Interviewer: Which surface of the target does this minibinder cover?

Designer: It covers strands and adjoining loops of a ThiS family protein from Methanomassiliicoccales, along with a short helix and the C-terminal tail. Every structure and change in binding here is a prediction, not a measurement.

Interviewer: The target sequence is: MTKVLFRTYGHPTHLVGGGQMDIEFPGVTVKDLLDELIKTFGDPMRKILYPKDGKFSEMLYVLINGSNMSYLDGLSSRLKDGDVVAVLPITAGG

The starting binder is: MSKKEQIKEILKKYVEKFGGDYEALMKDEEAIAELGKEVAKVDKDLAYFALDVFIANVVKAIGASEKVLDLLLNFQDIFLEEVKKQ

Predicted structure:
Amino acid sequence: MTKVLFRTYGHPTHLVGGGQMDIEFPGVTVKDLLDELIKTFGDPMRKILYPKDGKFSEMLYVLINGSNMSYLDGLSSRLKDGDVVAVLPITAGG
Amino acid sequence: MSKKEQIKEILKKYVEKFGGDYEALMKDEEAIAELGKEVAKVDKDLAYFALDVFIANVVKAIGASEKVLDLLLNFQDIFLEEVKKQ
């Protein structure tokens, strides 16, 4: 189990019920964390994270200790205990 | 003017009150609460739309450093608390 501090900004905060929480999940990657979020919060979370058929949202940043996962290994980026993972909007719909 | 457009104008008004200085706005807890009150007057159900717009604009303008992320979290907490009170 990997344990991270998960921070949400904007709409995801509504589903989570708060701006940050500790999450334990099986595995080590960002994808594994997102799978646990979907398991916990259901289809509304899936639609926020994957609005287009299995493709991670182009409307969200995922930051690992302040670094955009796109500069690392994307969804395959590895997490360790104590990491801070933030999900925040890039743009808002009109 | 639609409710979403009204909310965007309210956000613009508050940013302009601080001369475009997002950090100054996010540090002024009274201003954040007043902003939440104004958004709630338009439509409480659009609070998360307002947050998405504001957060995206902040990140676009000044990036997402650890300091900015901490300020955004504080902004979000105060803003949502005020909307909830209305």
């Amino acid at each position: 189990m990997t344990k991270v501090l998960f921070r949400t900004y904007g709409h995801p905060t509504h589903l989570v019920g708060g701006g940050q929480m500790d999450i334990e999940f099986p595995g080590v990657t960002v994808k594994d964390l997102l799978d646990e979020l979907i398991k916990t919060f259901g289809d509304p979370m899936r639609k926020i994270l994957y609005p287009k058929d299995g493709k991670f949202s182009e409307m969200l940043y995922v930051l690992i200790n302040g670094s955009n996962m796109s500069y690392l290994d994307g969804l395959s980026s590895r997490l360790k205990d104590g990491d801070v993972v933030a999900v925040l909007p890039i743009t808002a719909g009109g | 003017m639609s409710k979403k457009e009204q909310i965007k104008e309210i956000l613009k008004k508050y940013v302009e009150k601080f001369g475009g200085d997002y950090e100054a706005l996010m540090k002024d807890e009274e201003a954040i609460a007043e902003l939440g009150k104004e958004v709630a007057k338009v439509d409480k159900d659009l609070a998360y739309f307002a947050l998405d717009v504001f957060i995206a604009n902040v990140v676009k303008a000044i990036g997402a450093s650890e300091k900015v992320l901490d300020l955004l979290l504080n902004f979000q907490d105060i803003f949502l608390e005020e909307v909830k009170k209305q």

Each design is compared with the baseline, the best so far. By your best estimate, does I55T strengthen, weaken or preserve binding?

Designer: Preserves it, by this estimate. In binder helix 4, Ile55 rests against the target's Tyr9 and Pro89. The smaller, more polar threonine keeps both and adds target Leu88, to no clear benefit. Ile55 stays.

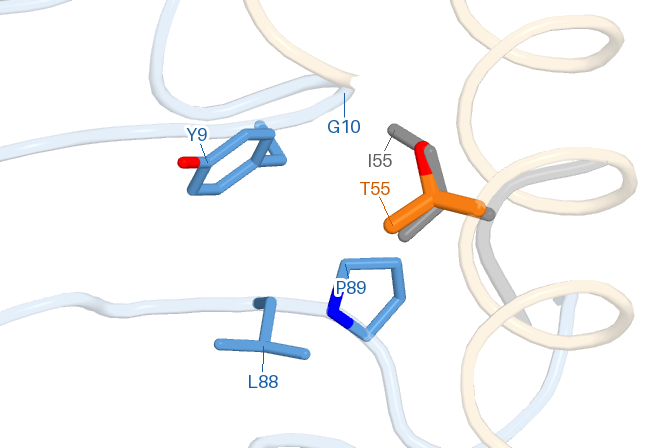
I55T beside target Tyr9, Leu88 and Pro89, with the old side chain gray, the new one orange and target residues blue. Each close-up shows one of several predicted models, with close polar atoms joined by dashes; the description keeps to bonds found in a majority of the models.

Interviewer: Is binding preserved in the A61P+L73F variant?

Designer: Preserved and greatly improved, in the prediction. Phe73, in binder helix 5, keeps leucine's contacts with target Tyr9, Gly19 and Gln20 and also reaches Arg7. A broad ring may cover this patch better. Binder loop position 61 has no steady contact either way, but proline could stiffen the loop, so the credit can't be divided. Both enter the baseline.

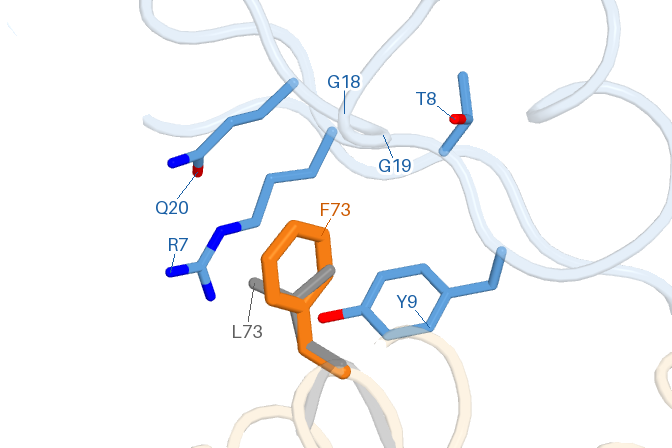
L73F with target Arg7, Tyr9, Gly19 and Gln20.

Interviewer: Describe the predicted binding consequence of E16D+D70E.

Designer: Improvement. Binder residue 70, in helix 5, forms a salt bridge with target Arg7 before and after, while residue 16, in helix 1, makes no lasting contact. Glutamate's extra reach might suit the bridge, but the contacts don't explain the gain. Both are kept.

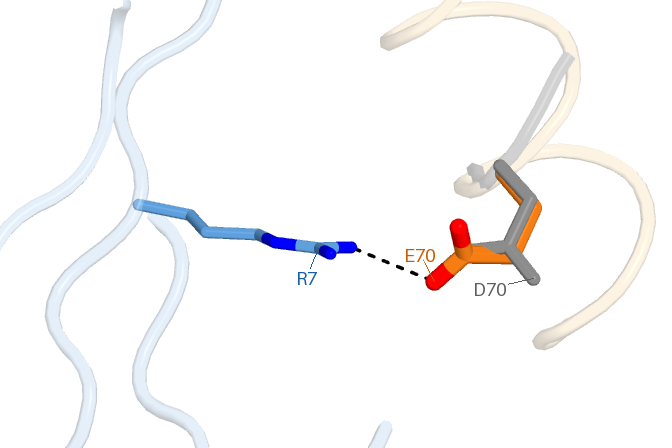
D70E with target Arg7.

Interviewer: What consequence does L51H+V53K have for binding?

Designer: Predicted binding becomes much weaker, and the binder has no reliable placement. In its helix 4, Leu51 grazes target Gly10 and Val53 lies against target Ala92. Polar or charged replacements may suit those small neighbors poorly, though either substitution could be responsible. Neither is kept.

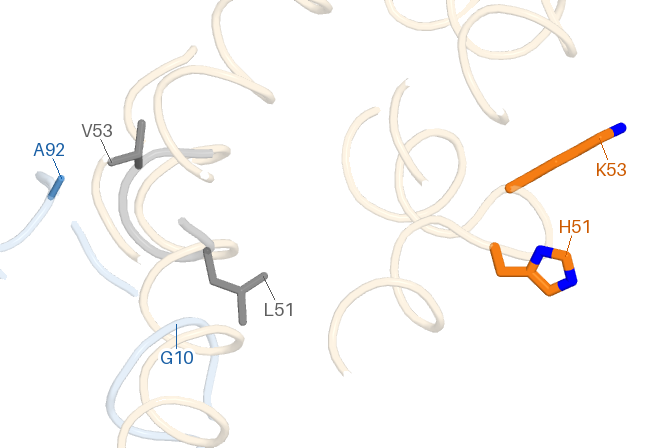
L51H+V53K laid onto the earlier design's pose, with target Gly10 and Ala92.

Interviewer: Explain how A64Q+L69A changes binding.

Designer: It severely erodes predicted binding, leaving the pose uncertain. Leu69, in binder helix 5, nestles against target Tyr9 and Leu63 and hydrogen-bonds to Tyr9 through its backbone. Alanine would probably underfill that spot. Glutamine might also crowd the binder loop where Ala64 brushes target Leu63 and Gly66. The baseline stands.

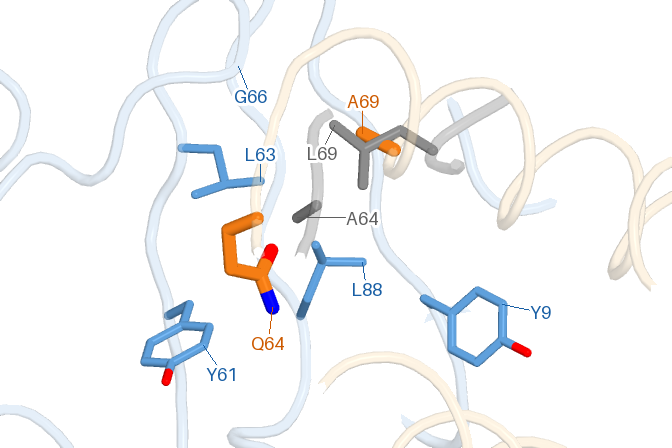
A64Q+L69A near target Tyr9, Leu63 and Gly66.

Interviewer: Would you estimate that E66Q strengthens, weakens or preserves binding?

Designer: Preserves it, by this estimate. Glu66, in binder helix 5, has no steady partner, and glutamine only skims target Asn65 and Gly66. The charge seems dispensable here, but removing it gains nothing, so Glu66 remains.

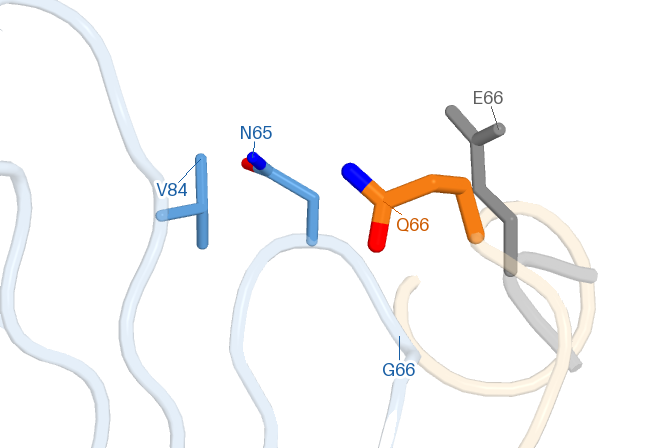
E66Q beside target Asn65 and Gly66.

Interviewer: Is binding preserved with K4S?

Designer: Yes, essentially preserved, in the model. Lys4, in binder helix 1, hydrogen-bonds to the backbone of the target's terminal Gly94, and the shorter serine loses that contact. A bond to a probably mobile tail may be worth little. The baseline keeps lysine.

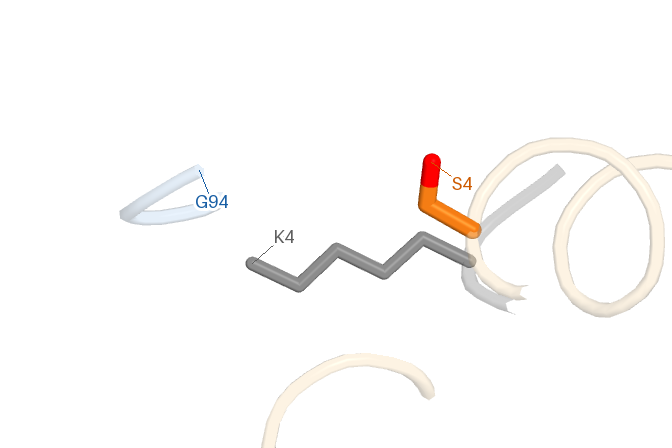
K4S with target Gly94.

Interviewer: What is the predicted consequence of F73V+Q76R?

Designer: Decline, and a steep one, with no dependable pose. Gln76, in binder helix 5, hydrogen-bonds to target Thr13 and the backbone of Thr8 and Gly10. Arginine is longer and its side chain cannot accept hydrogen bonds, while valine removes the binder's Phe73 ring. Either could hurt, and both are dropped.

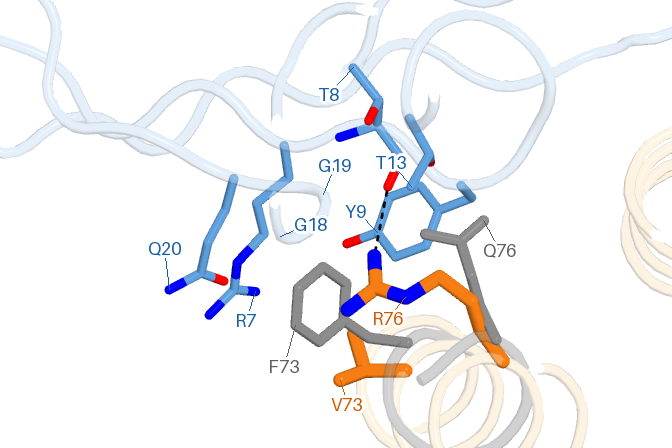
F73V+Q76R with target Arg7, Thr8, Tyr9, Thr13 and Gln20.

Interviewer: What does D52T+A56P do to binding?

Designer: Binding is predicted to become weaker. Asp52, in binder helix 4, hydrogen-bonds to both the backbone and side chain of target His11. Threonine loses those bonds and makes only glancing contacts. Binder Pro56 extends alanine's contact with target Thr91 to Pro89, Ile90 and Ala92, but proline can distort a helix. Binder Leu51 also settles against target Gly10, while binder Val59 leaves target Tyr61. The added contacts apparently don't compensate, so the baseline holds.

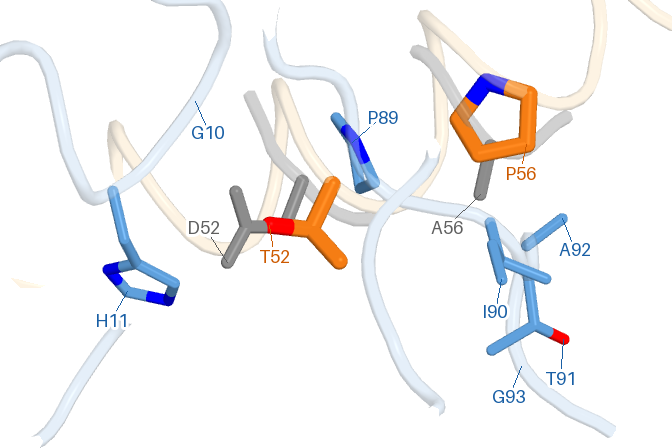
D52T+A56P with target His11, Pro89, Ile90, Thr91 and Ala92.

Interviewer: Briefly, how does D52M+E70Q change binding?

Designer: It sharply erodes predicted binding, and no trustworthy pose emerges. Methionine can't reproduce the binder's Asp52 bonds to target His11, and neutral glutamine can't form a salt bridge with target Arg7. With both acids gone, their effects can't be separated. Neither substitution is retained.

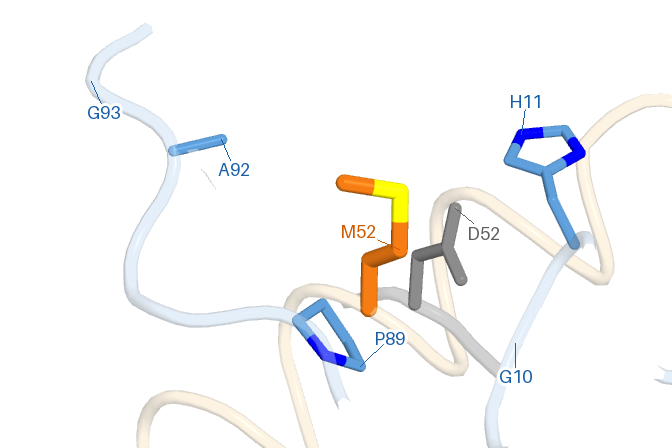
D52M with target Gly10, His11, Pro89 and Ala92.

Interviewer: What is your estimate for F73M+Q76H: stronger, weaker or preserved binding?

Designer: Far weaker, by this estimate, with the binder's position unresolved. Methionine is hydrophobic but lacks the flat face of binder Phe73. Histidine can hydrogen-bond, but its rigid ring may miss the partners of binder Gln76. Either explanation is possible, and the baseline is unchanged.

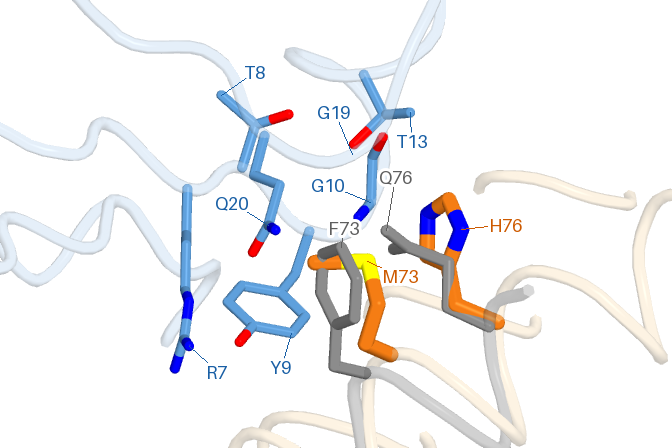
F73M+Q76H with target Arg7, Thr8, Tyr9, Gly10, Thr13 and Gln20.

Interviewer: Is binding preserved in the L69W variant?

Designer: No, it's predicted to be greatly reduced. Tryptophan keeps leucine's contacts with target Tyr9 and Leu63 and adds Leu88. Yet binder Asp52 loses its packing against target His11 and Pro89, and binder Ile55 loses Pro89 too. The bulky ring seems to push helix 4 out of its seat. Leu69 stays.

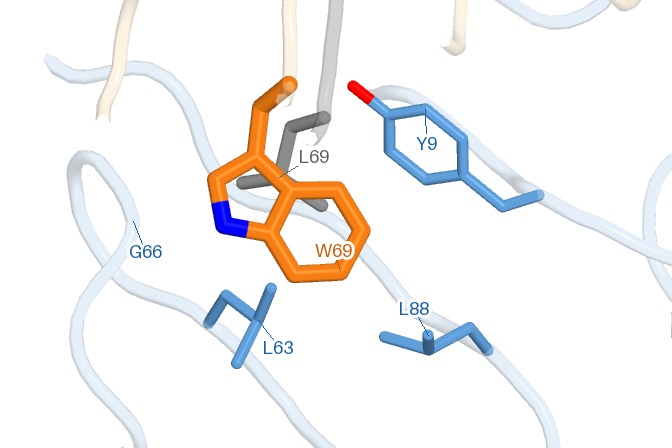
L69W among target Tyr9, Leu63 and Leu88.

Interviewer: Give me a verdict on the predicted effect of E70A+F73V.

Designer: Decline, a large one. Binder Ala70 gives up the salt bridge and scarcely reaches target Arg7. Binder Val73 keeps target Tyr9 but loses Arg7, Gly19 and Gln20. Elsewhere, binder Tyr48 gains target Gly10, and binder Asp52 packs less well with target His11. Loosening two holds on Arg7 plausibly contributes. Both substitutions are discarded.

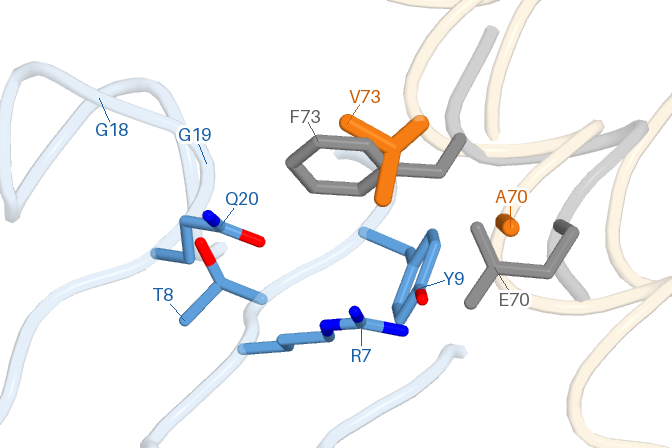
E70A+F73V with target Arg7, Tyr9, Gly19 and Gln20.

Interviewer: What consequence does I62G have for binding?

Designer: Binding becomes stronger in the model. Ile62, in the binder loop before helix 5, has no steady contact, whereas glycine forms a backbone-to-backbone hydrogen bond with target Asn68. Binder Pro61 and Ala64 gain backbone bonds to target Asn68 and Gly66, respectively, and binder Tyr48 meets target Gly10. Glycine's small size and flexibility probably let the loop lie closer. This becomes the baseline.

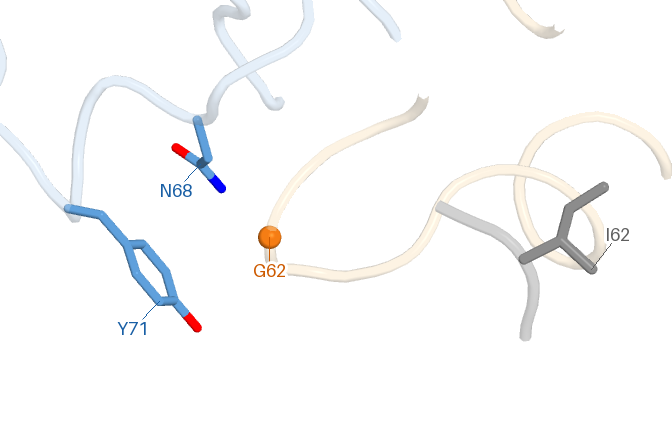
I62G, with the old binder laid onto the new pose, beside target Asn68 and Tyr71.

Interviewer: How does K60E+F73V change binding?

Designer: It heavily erodes predicted binding. Binder loop residue 60 only brushes target Tyr61 with either charge, while binder Val73 again retains just target Tyr9. A new salt bridge from binder Glu66 to target Arg7 doesn't rescue it. All the F73V designs fare badly, which points to the missing ring, though none tests it alone. The baseline stays.

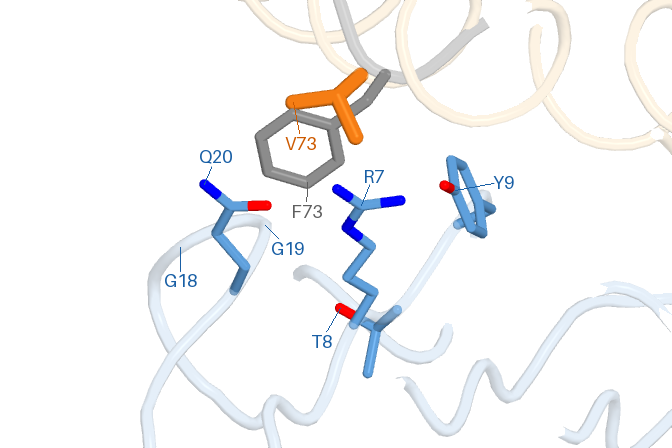
F73V with target Arg7, Tyr9, Gly19 and Gln20.

Interviewer: By your estimate, does D52A+E66Q strengthen, weaken or preserve binding?

Designer: Weakens it greatly, by this estimate, with no convincing pose. Binder Glu66 only grazes target Asn65, and E66Q alone is neutral on an earlier baseline. That implicates D52A, since alanine has no side-chain group to hydrogen-bond with target His11. Neither is kept.

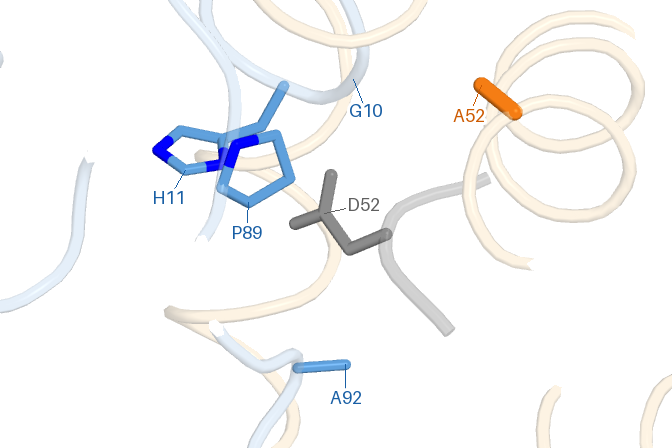
D52A laid onto the earlier design's pose, with target Gly10, His11, Pro89 and Ala92.

Interviewer: Which design is best overall?

Designer: The one carrying E16D+A61P+I62G+D70E+L73F. It is predicted to bind far better than the start, with a confidently modelled interface.

Its sequence is: MSKKEQIKEILKKYVDKFGGDYEALMKDEEAIAELGKEVAKVDKDLAYFALDVFIANVVKPGGASEKVLELLFNFQDIFLEEVKKQ

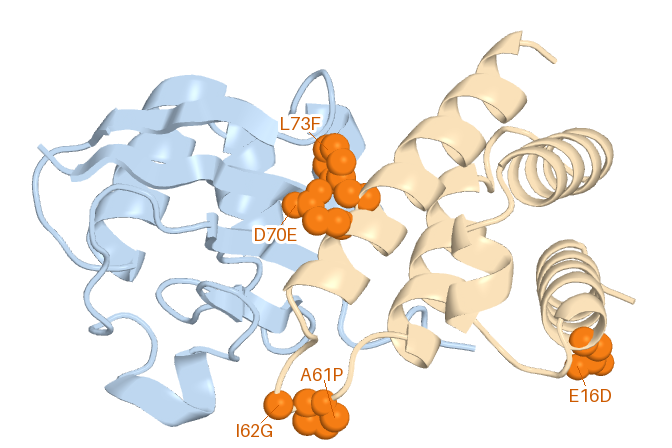
The final complex, with the target pale blue, the binder pale orange and side chains that differ from the start as orange spheres.

Interviewer: What does this target want from a binder?

Designer: The predictions favor hydrophobic cover around target Tyr9, from binder Ile55, Leu69, Leu72 and Phe73, with a medium-sized side chain at 69 and an aromatic ring at 73. Around that, they favor binder Asp52 bonding to target His11, binder Gln76 bonding to the target's Thr13 and nearby backbone, and an acid at binder position 70 facing target Arg7. Glycine at binder position 62 appears to let the loop pair with the target's backbone.

On the binder, Lys4, Ile55 and Glu66 each tolerate the one substitution tested alone. The predictions argue against tryptophan at 69 and, less directly because the substitutions come in pairs, against shrinking 69 or 73, removing the acids at 52 and 70, replacing Gln76, or making both 51 and 53 polar.